User: The target is glutaredoxin 2 from Actinomycetes: MKATLGITLIGRQGCHLCEEAQNILAGVIARFAAENPLIEYVIDDVDVDSDLELRDKYSDEVPVLLINGQQVAFLKFDADRIYSRLGDFAKN

The starting binder is a nanobody: EVQLVESGGGLVQPGGSLRLSCAASGYTSSILSIGWYRQAPGKGREFVAAILLGLPDSYADSVKGRFTISRDNSKNTVYLQMNSLRAEDTAVYYCAAITWNGKFRRYWGQGTQVTVSS

Here is the predicted structure of the unmutated complex.
């Protein structure tokens, strides 16, 4: 049985916090995915303004990070906390 | 779009050393990590060591103190220096790279056999 992590970064173009969040997330994914080669990863960057449902739900909270559909971080990202949450979702 | 070629495997006695090389080519600017993995017969691939973009190198607990990952600054080549080799280190060793340029991708080399035996 192969665990799958769905990772979605929801952001907006021209958003300073979103750029910072992408850099933090890239480092966390680089570390976690290197250390966990048997996990499958589906990683998406999504423009919050590209979908009315996304805009209604997340417009005031971007950047938003979802893991397997659950919001785990928004606005300012903490690398260690996100790494820990990836581990939590990989166990389930 | 990333190609990885491993070399340096072989037969070695317990306590011996080997140095593996991984030459990376293609679109290497999007690499987030490049590292070494191994697979013994009947087992899944396991992490050995990796160089992480902007982060300290990472090692599996089973190889810390014995293996060292490094990079040639002038080349897209990553090395694994393996010292104090043990029979349980016997495996096919694979180089792998992780990229993220709009899409997350993992690329594998074809592998190089390391056999530790008397």
């Amino acid at each position: 049985m192969k665990a799958t992590l769905g990772i979605t970064l929801i952001g907006r173009q021209g958003c300073h916090l979103c750029e910072e969040a992408q850099n933090i997330l890239a480092g966390v994914i680089a570390r976690f995915a290197a250390e966990n080669p048997l996990i499958e990863y589906v990683i998406d960057d999504v423009d919050v303004d590209s979908d009315l449902e996304l805009r209604d739900k997340y417009s005031d909270e971007v950047p938003v990070l979802l893991i397997n559909g659950q919001q785990v971080a928004f606005l300012k990202f903490d690398a260690d906390r996100i790494y820990s949450r990836l581990g939590d979702f990989a166990k389930n | 779009e990333v190609q990885l070629v491993e070399s340096g495997g072989g037969l070695v006695q317990p306590g011996g050393s080997l140095r593996l090389s991984c030459a990376a080519s293609g679109y290497t600017s999007s690499i987030l990590s490049i590292g070494w993995y191994r697979q013994a017969p009947g087992k899944g691939r396991e992490f050995v060591a990796a160089i992480l973009l902007g982060l300290p190198d990472s090692y599996a607990d089973s190889v810390k103190g014995r293996f060292t990952i490094s990079r040639d600054n002038s080349k897209n080549t990553v090395y694994l220096q393996m010292n104090s080799l043990r029979a349980e280190d016997t495996a096919v060793y694979y180089c792998a790279a992780i990229t993220w340029n709009g899409k997350f991708r993992r690329y594998w080399g074809q592998g190089t056999q390391v056999t530790v035996s008397s």

Where do they meet?

Expert: Mainly along a target helix bearing Ala26, Ile29, Ala30, Arg31, Ala33, Ala34 and Glu35, with target Pro37, Tyr41 and Ile43 alongside. The binder covers this largely nonpolar patch with its three CDR loops and its framework residues Tyr37 and Phe47. Numbering runs sequentially along each chain, without an antibody scheme. All structures and binding effects here are computed, and would need experiments to confirm them.

User: In the binder's CDR3, Trp100 touches target Leu25, Ala26, Ile29 and Ile43, and Phe104 touches target Ile29, Ala33, Tyr41 and Ile43. Is tryptophan 100 to valine with phenylalanine 104 to leucine an improvement?

Expert: No, it is a predicted regression. Val100 has no lasting contact and Leu104 keeps only target Tyr41 and Ile43, although binder Arg106 gains a hydrogen bond to the target's Asn36 backbone. Lost nonpolar packing probably explains it.

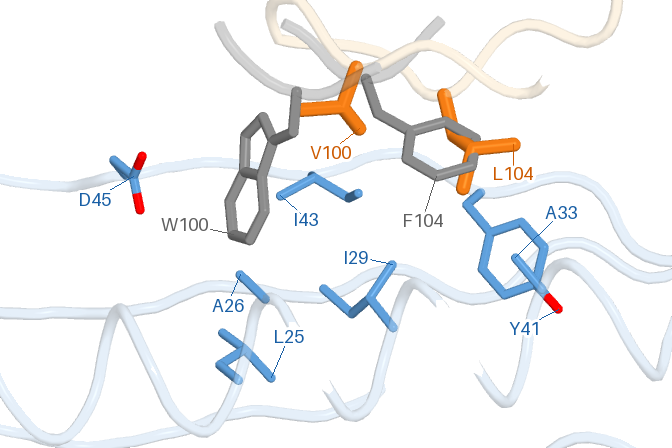
Tryptophan 100 to valine and phenylalanine 104 to leucine, with old side chains gray, new ones orange and target residues, including Ile29, Tyr41 and Ile43, blue. Throughout, dashed lines are the polar contacts of just the one model drawn; the description keeps to bonds found in a majority of the models.

User: Binder Leu52, in CDR2, rests against target Arg31. Is leucine 52 to isoleucine with phenylalanine 104 to tryptophan likely to hurt?

Expert: Yes, it is predicted to hurt badly. No reliable binding arrangement emerges, so contacts cannot show which replacement is responsible.

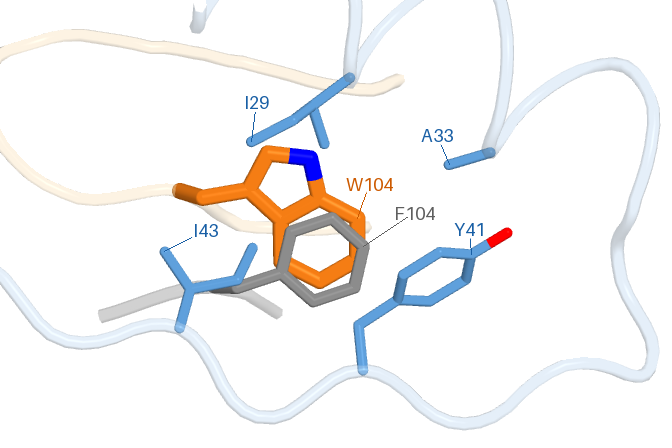
Phenylalanine 104 to tryptophan, near target Ile29, Ala33, Tyr41 and Ile43.

User: Binder Ile98, in CDR3, covers target Ala33 and Ala34. Tell me what isoleucine 98 to glutamate with tryptophan 100 to isoleucine does to affinity.

Expert: Predicted affinity is about unchanged, so the starting design stays. Glu98 keeps both contacts and hydrogen-bonds to the target's Ala34 backbone, while Ile100 reaches only target Ile43. Binder Arg106 adds bonds to the backbone of target Pro37 and Ile39. The new bonds may offset the lost packing.

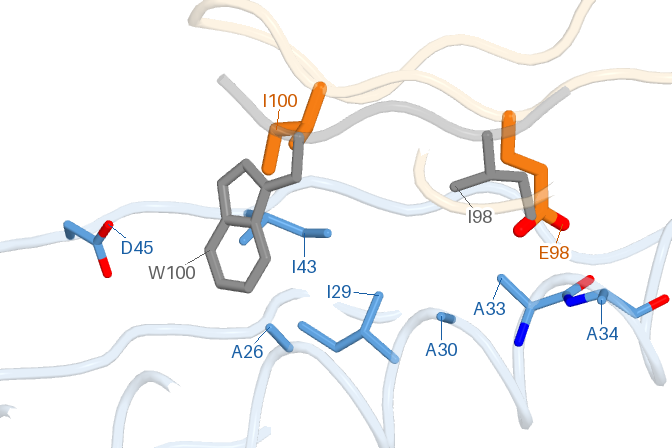
Isoleucine 98 to glutamate and tryptophan 100 to isoleucine, near target Ala33, Ala34 and Ile43.

User: Binder Ser58, in CDR2, hydrogen-bonds to target Glu35. With serine 58 to asparagine and tryptophan 100 to methionine, would the binder hold on more firmly?

Expert: No, far less firmly in the prediction. The mutant cannot be placed with confidence, leaving the cause open.

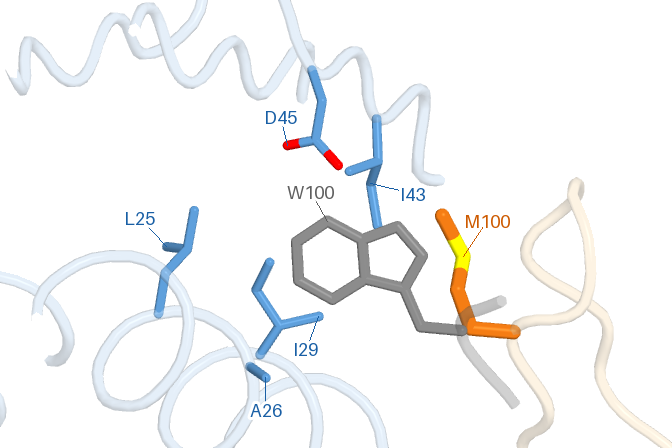
Tryptophan 100 to methionine, near target Leu25, Ala26, Ile29 and Ile43.

User: Binder Ser33, in CDR1, grazes target Ala30 and Ala34, and Asn101, in CDR3, makes no lasting contact. Is serine 33 to alanine with asparagine 101 to isoleucine going to bind worse?

Expert: No, it is predicted to bind better and becomes the best design so far. Neither position gains contacts, but binder Ile98 now reaches target Ala30, and binder Leu55 shifts from target Gly27 to Arg31. Shedding a hydroxyl may suit the alanine-rich surface, though neither replacement is tested alone.

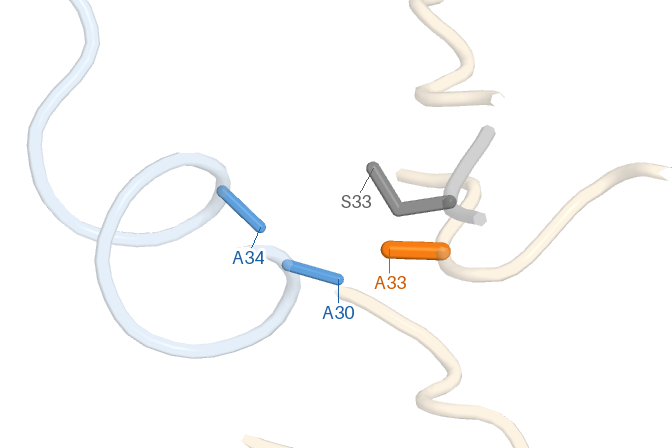
Serine 33 to alanine, near target Ala30 and Ala34.

User: If alanine 33 to tryptophan and leucine 52 to aspartate go into that binder, facing target Ala30, Ala34 and Arg31, is the complex more or less stable?

Expert: Much less stable, as computed, with no dependable pose. Aspartate could in principle pair with target Arg31, but tryptophan may be too bulky so near the helix.

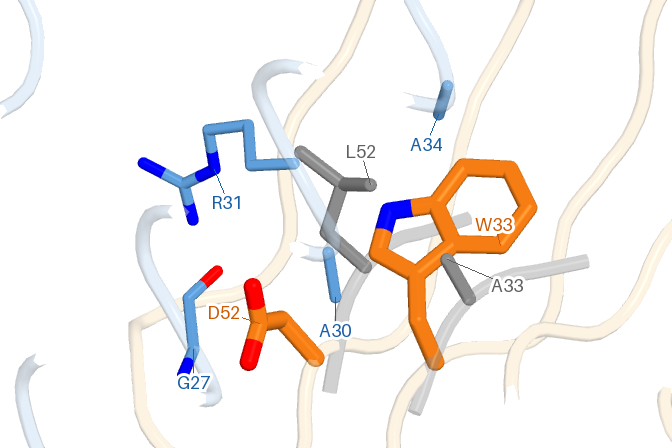
Binder alanine 33 to tryptophan and leucine 52 to aspartate, near target Ala30, Arg31 and Ala34.

User: Binder Ser58 bonds to target Glu35, and Ile98 covers target Ala30, Ala33 and Ala34. Does serine 58 to arginine with isoleucine 98 to valine improve on the best design so far?

Expert: No, predicted binding declines. Arg58 forms a salt bridge with target Glu35 but lies against the similarly charged target Arg31, and Val98 loses steady contact. Repulsion and lost packing could both contribute.

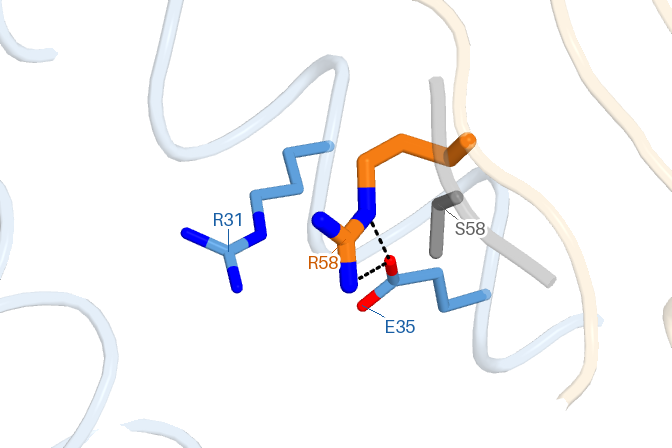
Serine 58 to arginine, near target Arg31 and Glu35.

User: Binder Ala33 skims the helix, and Leu55, in CDR2, leans on target Arg31. Would alanine 33 to threonine with leucine 55 to valine hurt?

Expert: Yes, it is expected to. Thr33 sits more closely against target Ala30 and Ala34, but the shorter Val55 loses Arg31, which may outweigh that gain.

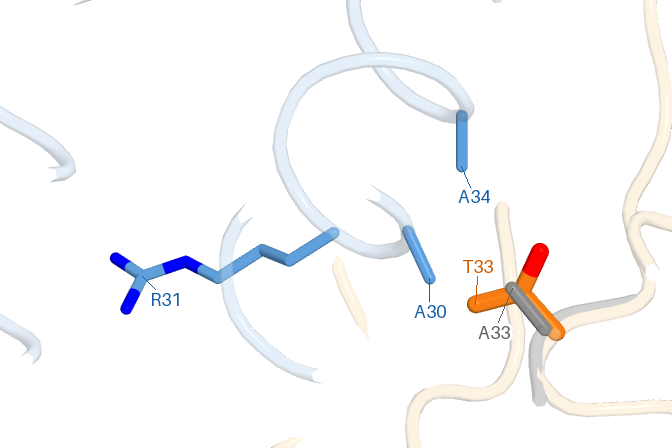
Binder alanine 33 to threonine, near target Ala30, Arg31 and Ala34.

User: Binder Ala50, in CDR2, just brushes target Ala34, and Arg106, in CDR3, hydrogen-bonds to the target's Ala33 backbone. What does alanine 50 to methionine with arginine 106 to tryptophan do to affinity?

Expert: It sharply lowers predicted affinity, and no trustworthy pose emerges. Methionine may crowd the helix, but this mutant cannot separate the two replacements.

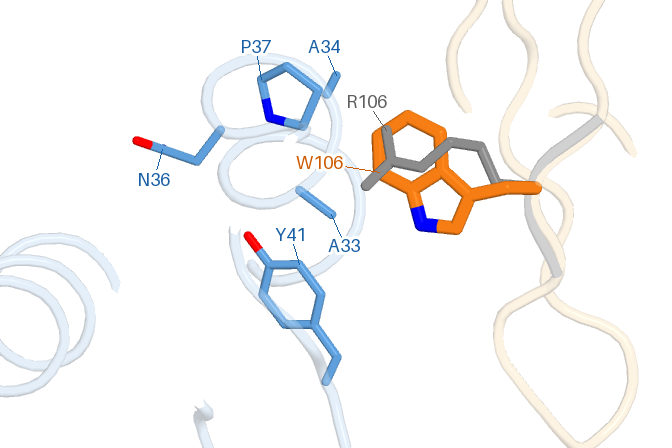
Arginine 106 to tryptophan, overlaid on the earlier design's pose near target Ala33, Ala34 and Pro37.

User: Binder Leu55 meets target Arg31, and Phe104 spans target Ile29, Ala33, Tyr41 and Ile43. Would leucine 55 to asparagine with phenylalanine 104 to tyrosine give a firmer hold?

Expert: No, the modelled hold is weaker. Asn55 hardly reaches target Arg31, and Tyr104 loses target Ile29 and Tyr41. Added polarity probably suits these packing positions poorly.

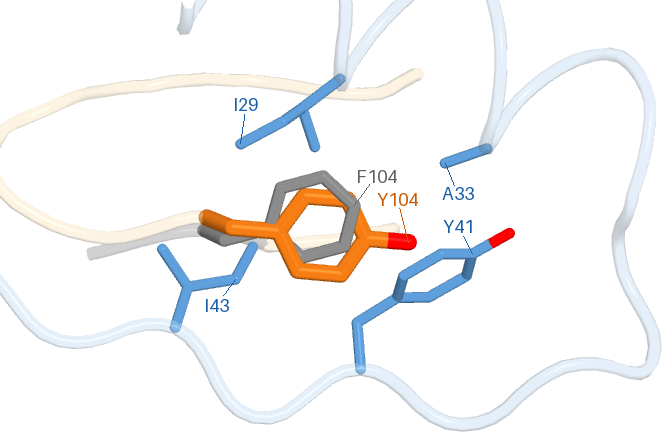
Phenylalanine 104 to tyrosine, near target Ile29, Ala33, Tyr41 and Ile43.

User: Take binder Leu55 on target Arg31 again, and Arg106 with its backbone bond. Does leucine 55 to tyrosine with arginine 106 to tryptophan bind worse?

Expert: No, better by prediction, making this the best design so far. Tyr55 keeps the Arg31 contact, while Trp106 trades the hydrogen bond for packing against target Ala33, Ala34 and Pro37. A broad ring plausibly suits that nonpolar surface. Its acceptance here also points to Met50 as the earlier problem.

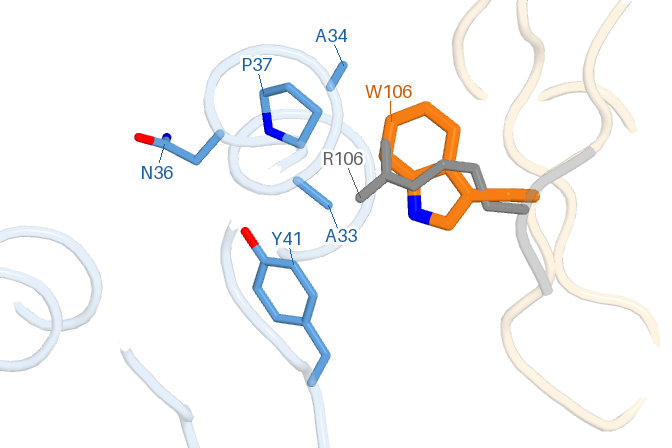
Arginine 106 to tryptophan, near target Ala33, Ala34 and Pro37.

User: Binder Ile98 covers the helix alanines, and Phe104 bridges helix and strand. With isoleucine 98 to tryptophan and phenylalanine 104 to isoleucine, is the new complex more or less stable?

Expert: It is predicted to be far less stable. Its placement is uncertain, so crowding by Trp98 is only a guess.

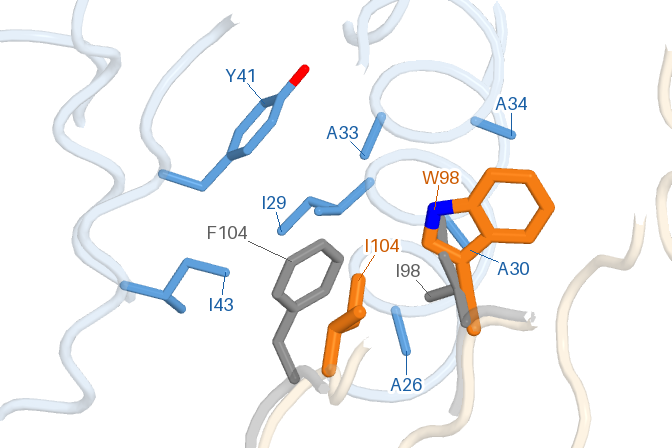
Isoleucine 98 to tryptophan and phenylalanine 104 to isoleucine, overlaid on the earlier design's pose near target Ala30, Ala33 and Tyr41.

User: Binder Ala50 grazes target Ala34, and Tyr55 lies on target Arg31. Is alanine 50 to glycine with tyrosine 55 to tryptophan an improvement?

Expert: No, it is a large predicted regression, without a reliable pose to explain it. Glycine might loosen CDR2, or tryptophan might not fit.

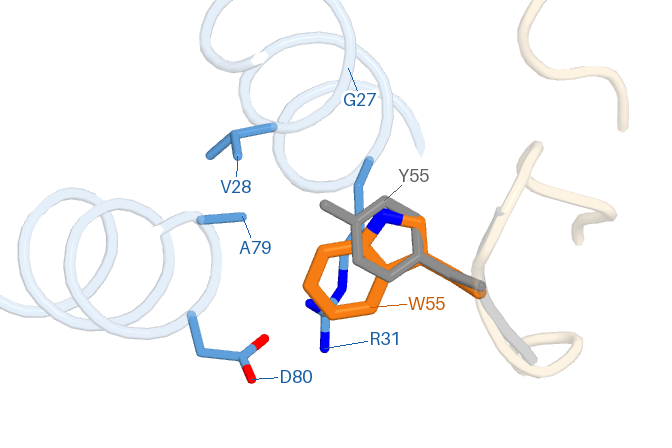
Tyrosine 55 to tryptophan, overlaid on the earlier design's pose near target Gly27, Val28 and Arg31.

User: Binder Phe104 bridges helix and strand, and Trp106 covers target Ala33, Ala34 and Pro37. Is phenylalanine 104 to leucine with tryptophan 106 to tyrosine likely to hurt?

Expert: Yes, computed binding weakens. Leu104 keeps the same partners, while Tyr106 gains a bond to the target's Ala33 backbone but loses Ala34. The smaller ring's reduced coverage may be the cost.

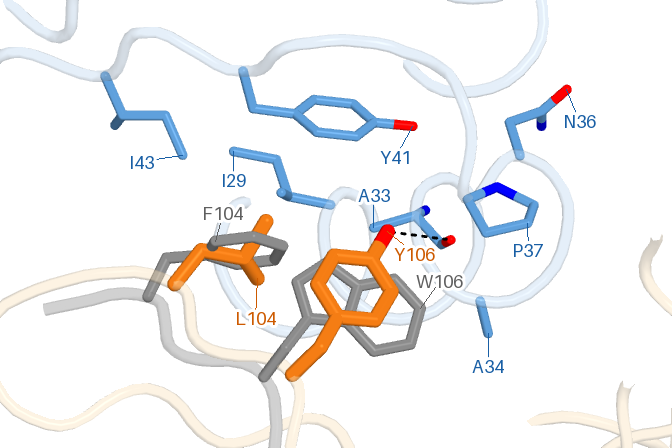
Phenylalanine 104 to leucine and tryptophan 106 to tyrosine, near target Ala33, Ala34, Pro37 and Tyr41.

User: Binder Thr99, in CDR3, has no steady partner, and Trp100 touches target Ala26, Ile29 and Ile43. Tell me what threonine 99 to valine with tryptophan 100 to isoleucine does to affinity.

Expert: It lowers predicted affinity. Val99 also lacks a partner, and Ile100 keeps target Ala26 and Ile29 but misses Ile43. That loss, or an effect of Val99 on loop shape, could be responsible.

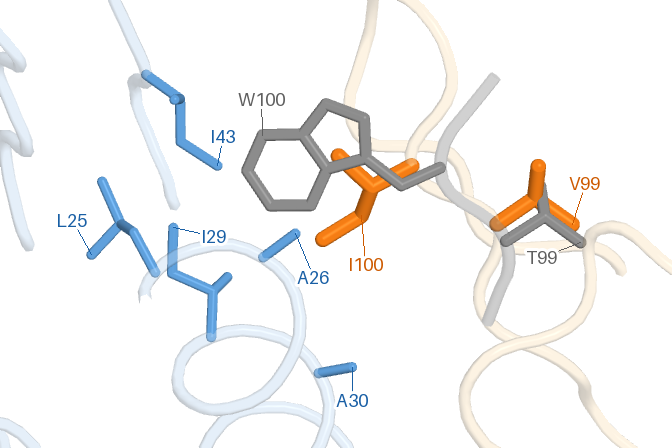
Threonine 99 to valine and tryptophan 100 to isoleucine, near target Ala26, Ile29 and Ile43.

User: Binder Leu52 touches target Arg31, and Phe104 still has target Ala33 among its partners. Would leucine 52 to threonine with phenylalanine 104 to isoleucine hold more firmly?

Expert: No, less firmly, as modelled. Thr52 adds target Ala30 and binder Tyr55 adds target Val28, but Ile104 loses target Ala33 and binder Ile98 loses target Ala30. The CDR3 losses may outweigh the CDR2 gains.

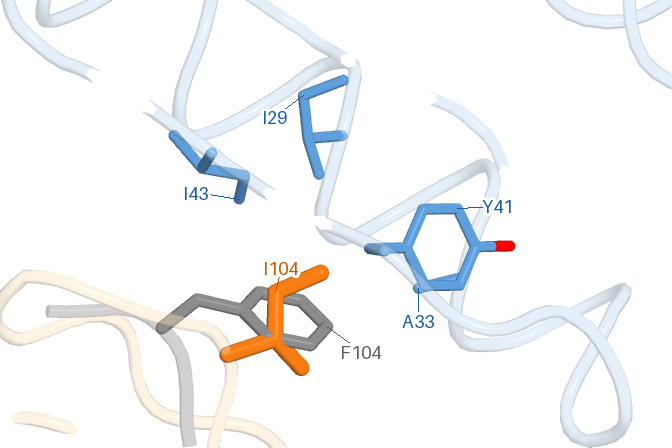
Phenylalanine 104 to isoleucine, near target Ile29, Ala33, Tyr41 and Ile43.

User: Binder Ala33 skims target Ala30 and Ala34, while Phe104 reaches across to the strand. Is alanine 33 to isoleucine with phenylalanine 104 to leucine going to bind worse?

Expert: Yes, far worse in the prediction, with no convincing pose. Since Leu104 sits on the target in other mutants, bulk at binder position 33 is the likelier cause.

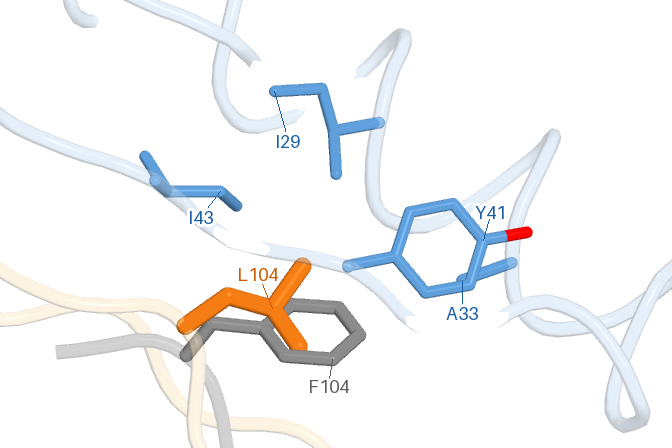
Phenylalanine 104 to leucine, near target Ile29, Ala33, Tyr41 and Ile43.

User: Binder Trp100 and Phe104 share target Ile29 and Ile43. If tryptophan 100 to isoleucine and phenylalanine 104 to leucine go in together, is the complex more or less stable?

Expert: More stable, by prediction, so this becomes the best design so far. Ile100 contacts target Ala26, Ile29, Ala30 and Ile43, while Leu104 keeps only target Tyr41. Leucine may leave room for isoleucine to settle against the helix. Each replacement also appears in losing mutants, so its value seems to depend on the surrounding residues.

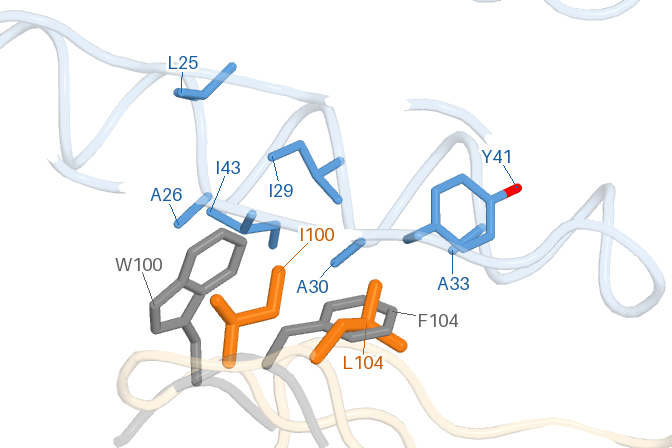
Tryptophan 100 to isoleucine and phenylalanine 104 to leucine, near target Ala26, Ile29, Ala30, Tyr41 and Ile43.

User: Binder Ile100 now fills that patch, and Ile98 covers target Ala30, Ala33 and Ala34. Is isoleucine 98 to leucine with isoleucine 100 to serine an improvement?

Expert: No, predicted binding falls steeply. Leu98 loses target Ala30, Ser100 makes no lasting contact, and binder Leu32 loses target Ala26. Small, polar serine probably leaves the nonpolar patch uncovered, though Leu98 may contribute.

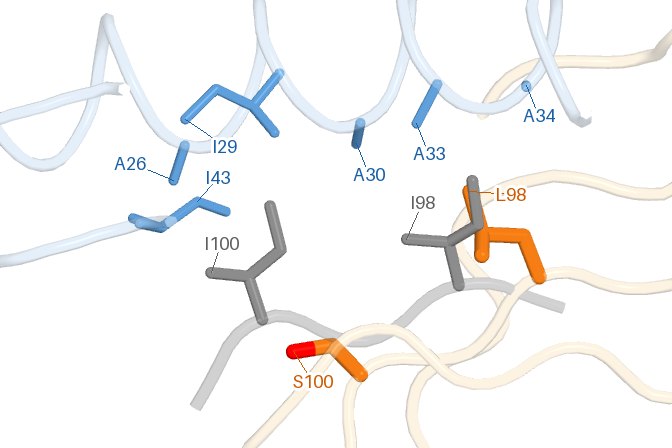
Isoleucine 98 to leucine and isoleucine 100 to serine, near target Ala26, Ile29, Ala30 and Ile43.

User: Which design is best overall?

Expert: The one carrying Ala33, Tyr55, Ile100, Ile101, Leu104 and Trp106, which is predicted to bind far better than the start and has a confidently modelled interface: EVQLVESGGGLVQPGGSLRLSCAASGYTSSILAIGWYRQAPGKGREFVAAILLGYPDSYADSVKGRFTISRDNSKNTVYLQMNSLRAEDTAVYYCAAITIIGKLRWYWGQGTQVTVSS

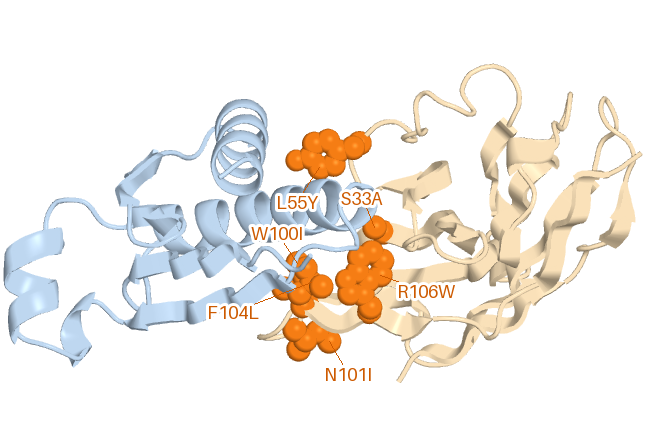
The whole final complex, with the target pale blue, the binder pale orange and side chains that differ from the start as orange spheres.

User: What does this target want from a binder?

Expert: The predictions favor well-fitted nonpolar coverage of its alanine-rich helix and the neighboring strand. In the binder's CDR3, that means isoleucines at 98 and 100 on the helix, Leu104 on target Tyr41, and a broad ring at 106 over target Ala33 and Pro37. In CDR2, they favor Leu52 and Tyr55 against target Arg31, with a small hydrogen-bonding Ser58 at target Glu35. Binder Leu32, Tyr37 and Phe47 also carry the interface, though none is varied.

Because the replacements come in pairs, single-position preferences are inferences. The predictions favor keeping alanine at binder positions 33 and 50, and avoiding great bulk at 98, short side chains at 55 and 100, added polarity at 104, and positive charge beside target Arg31.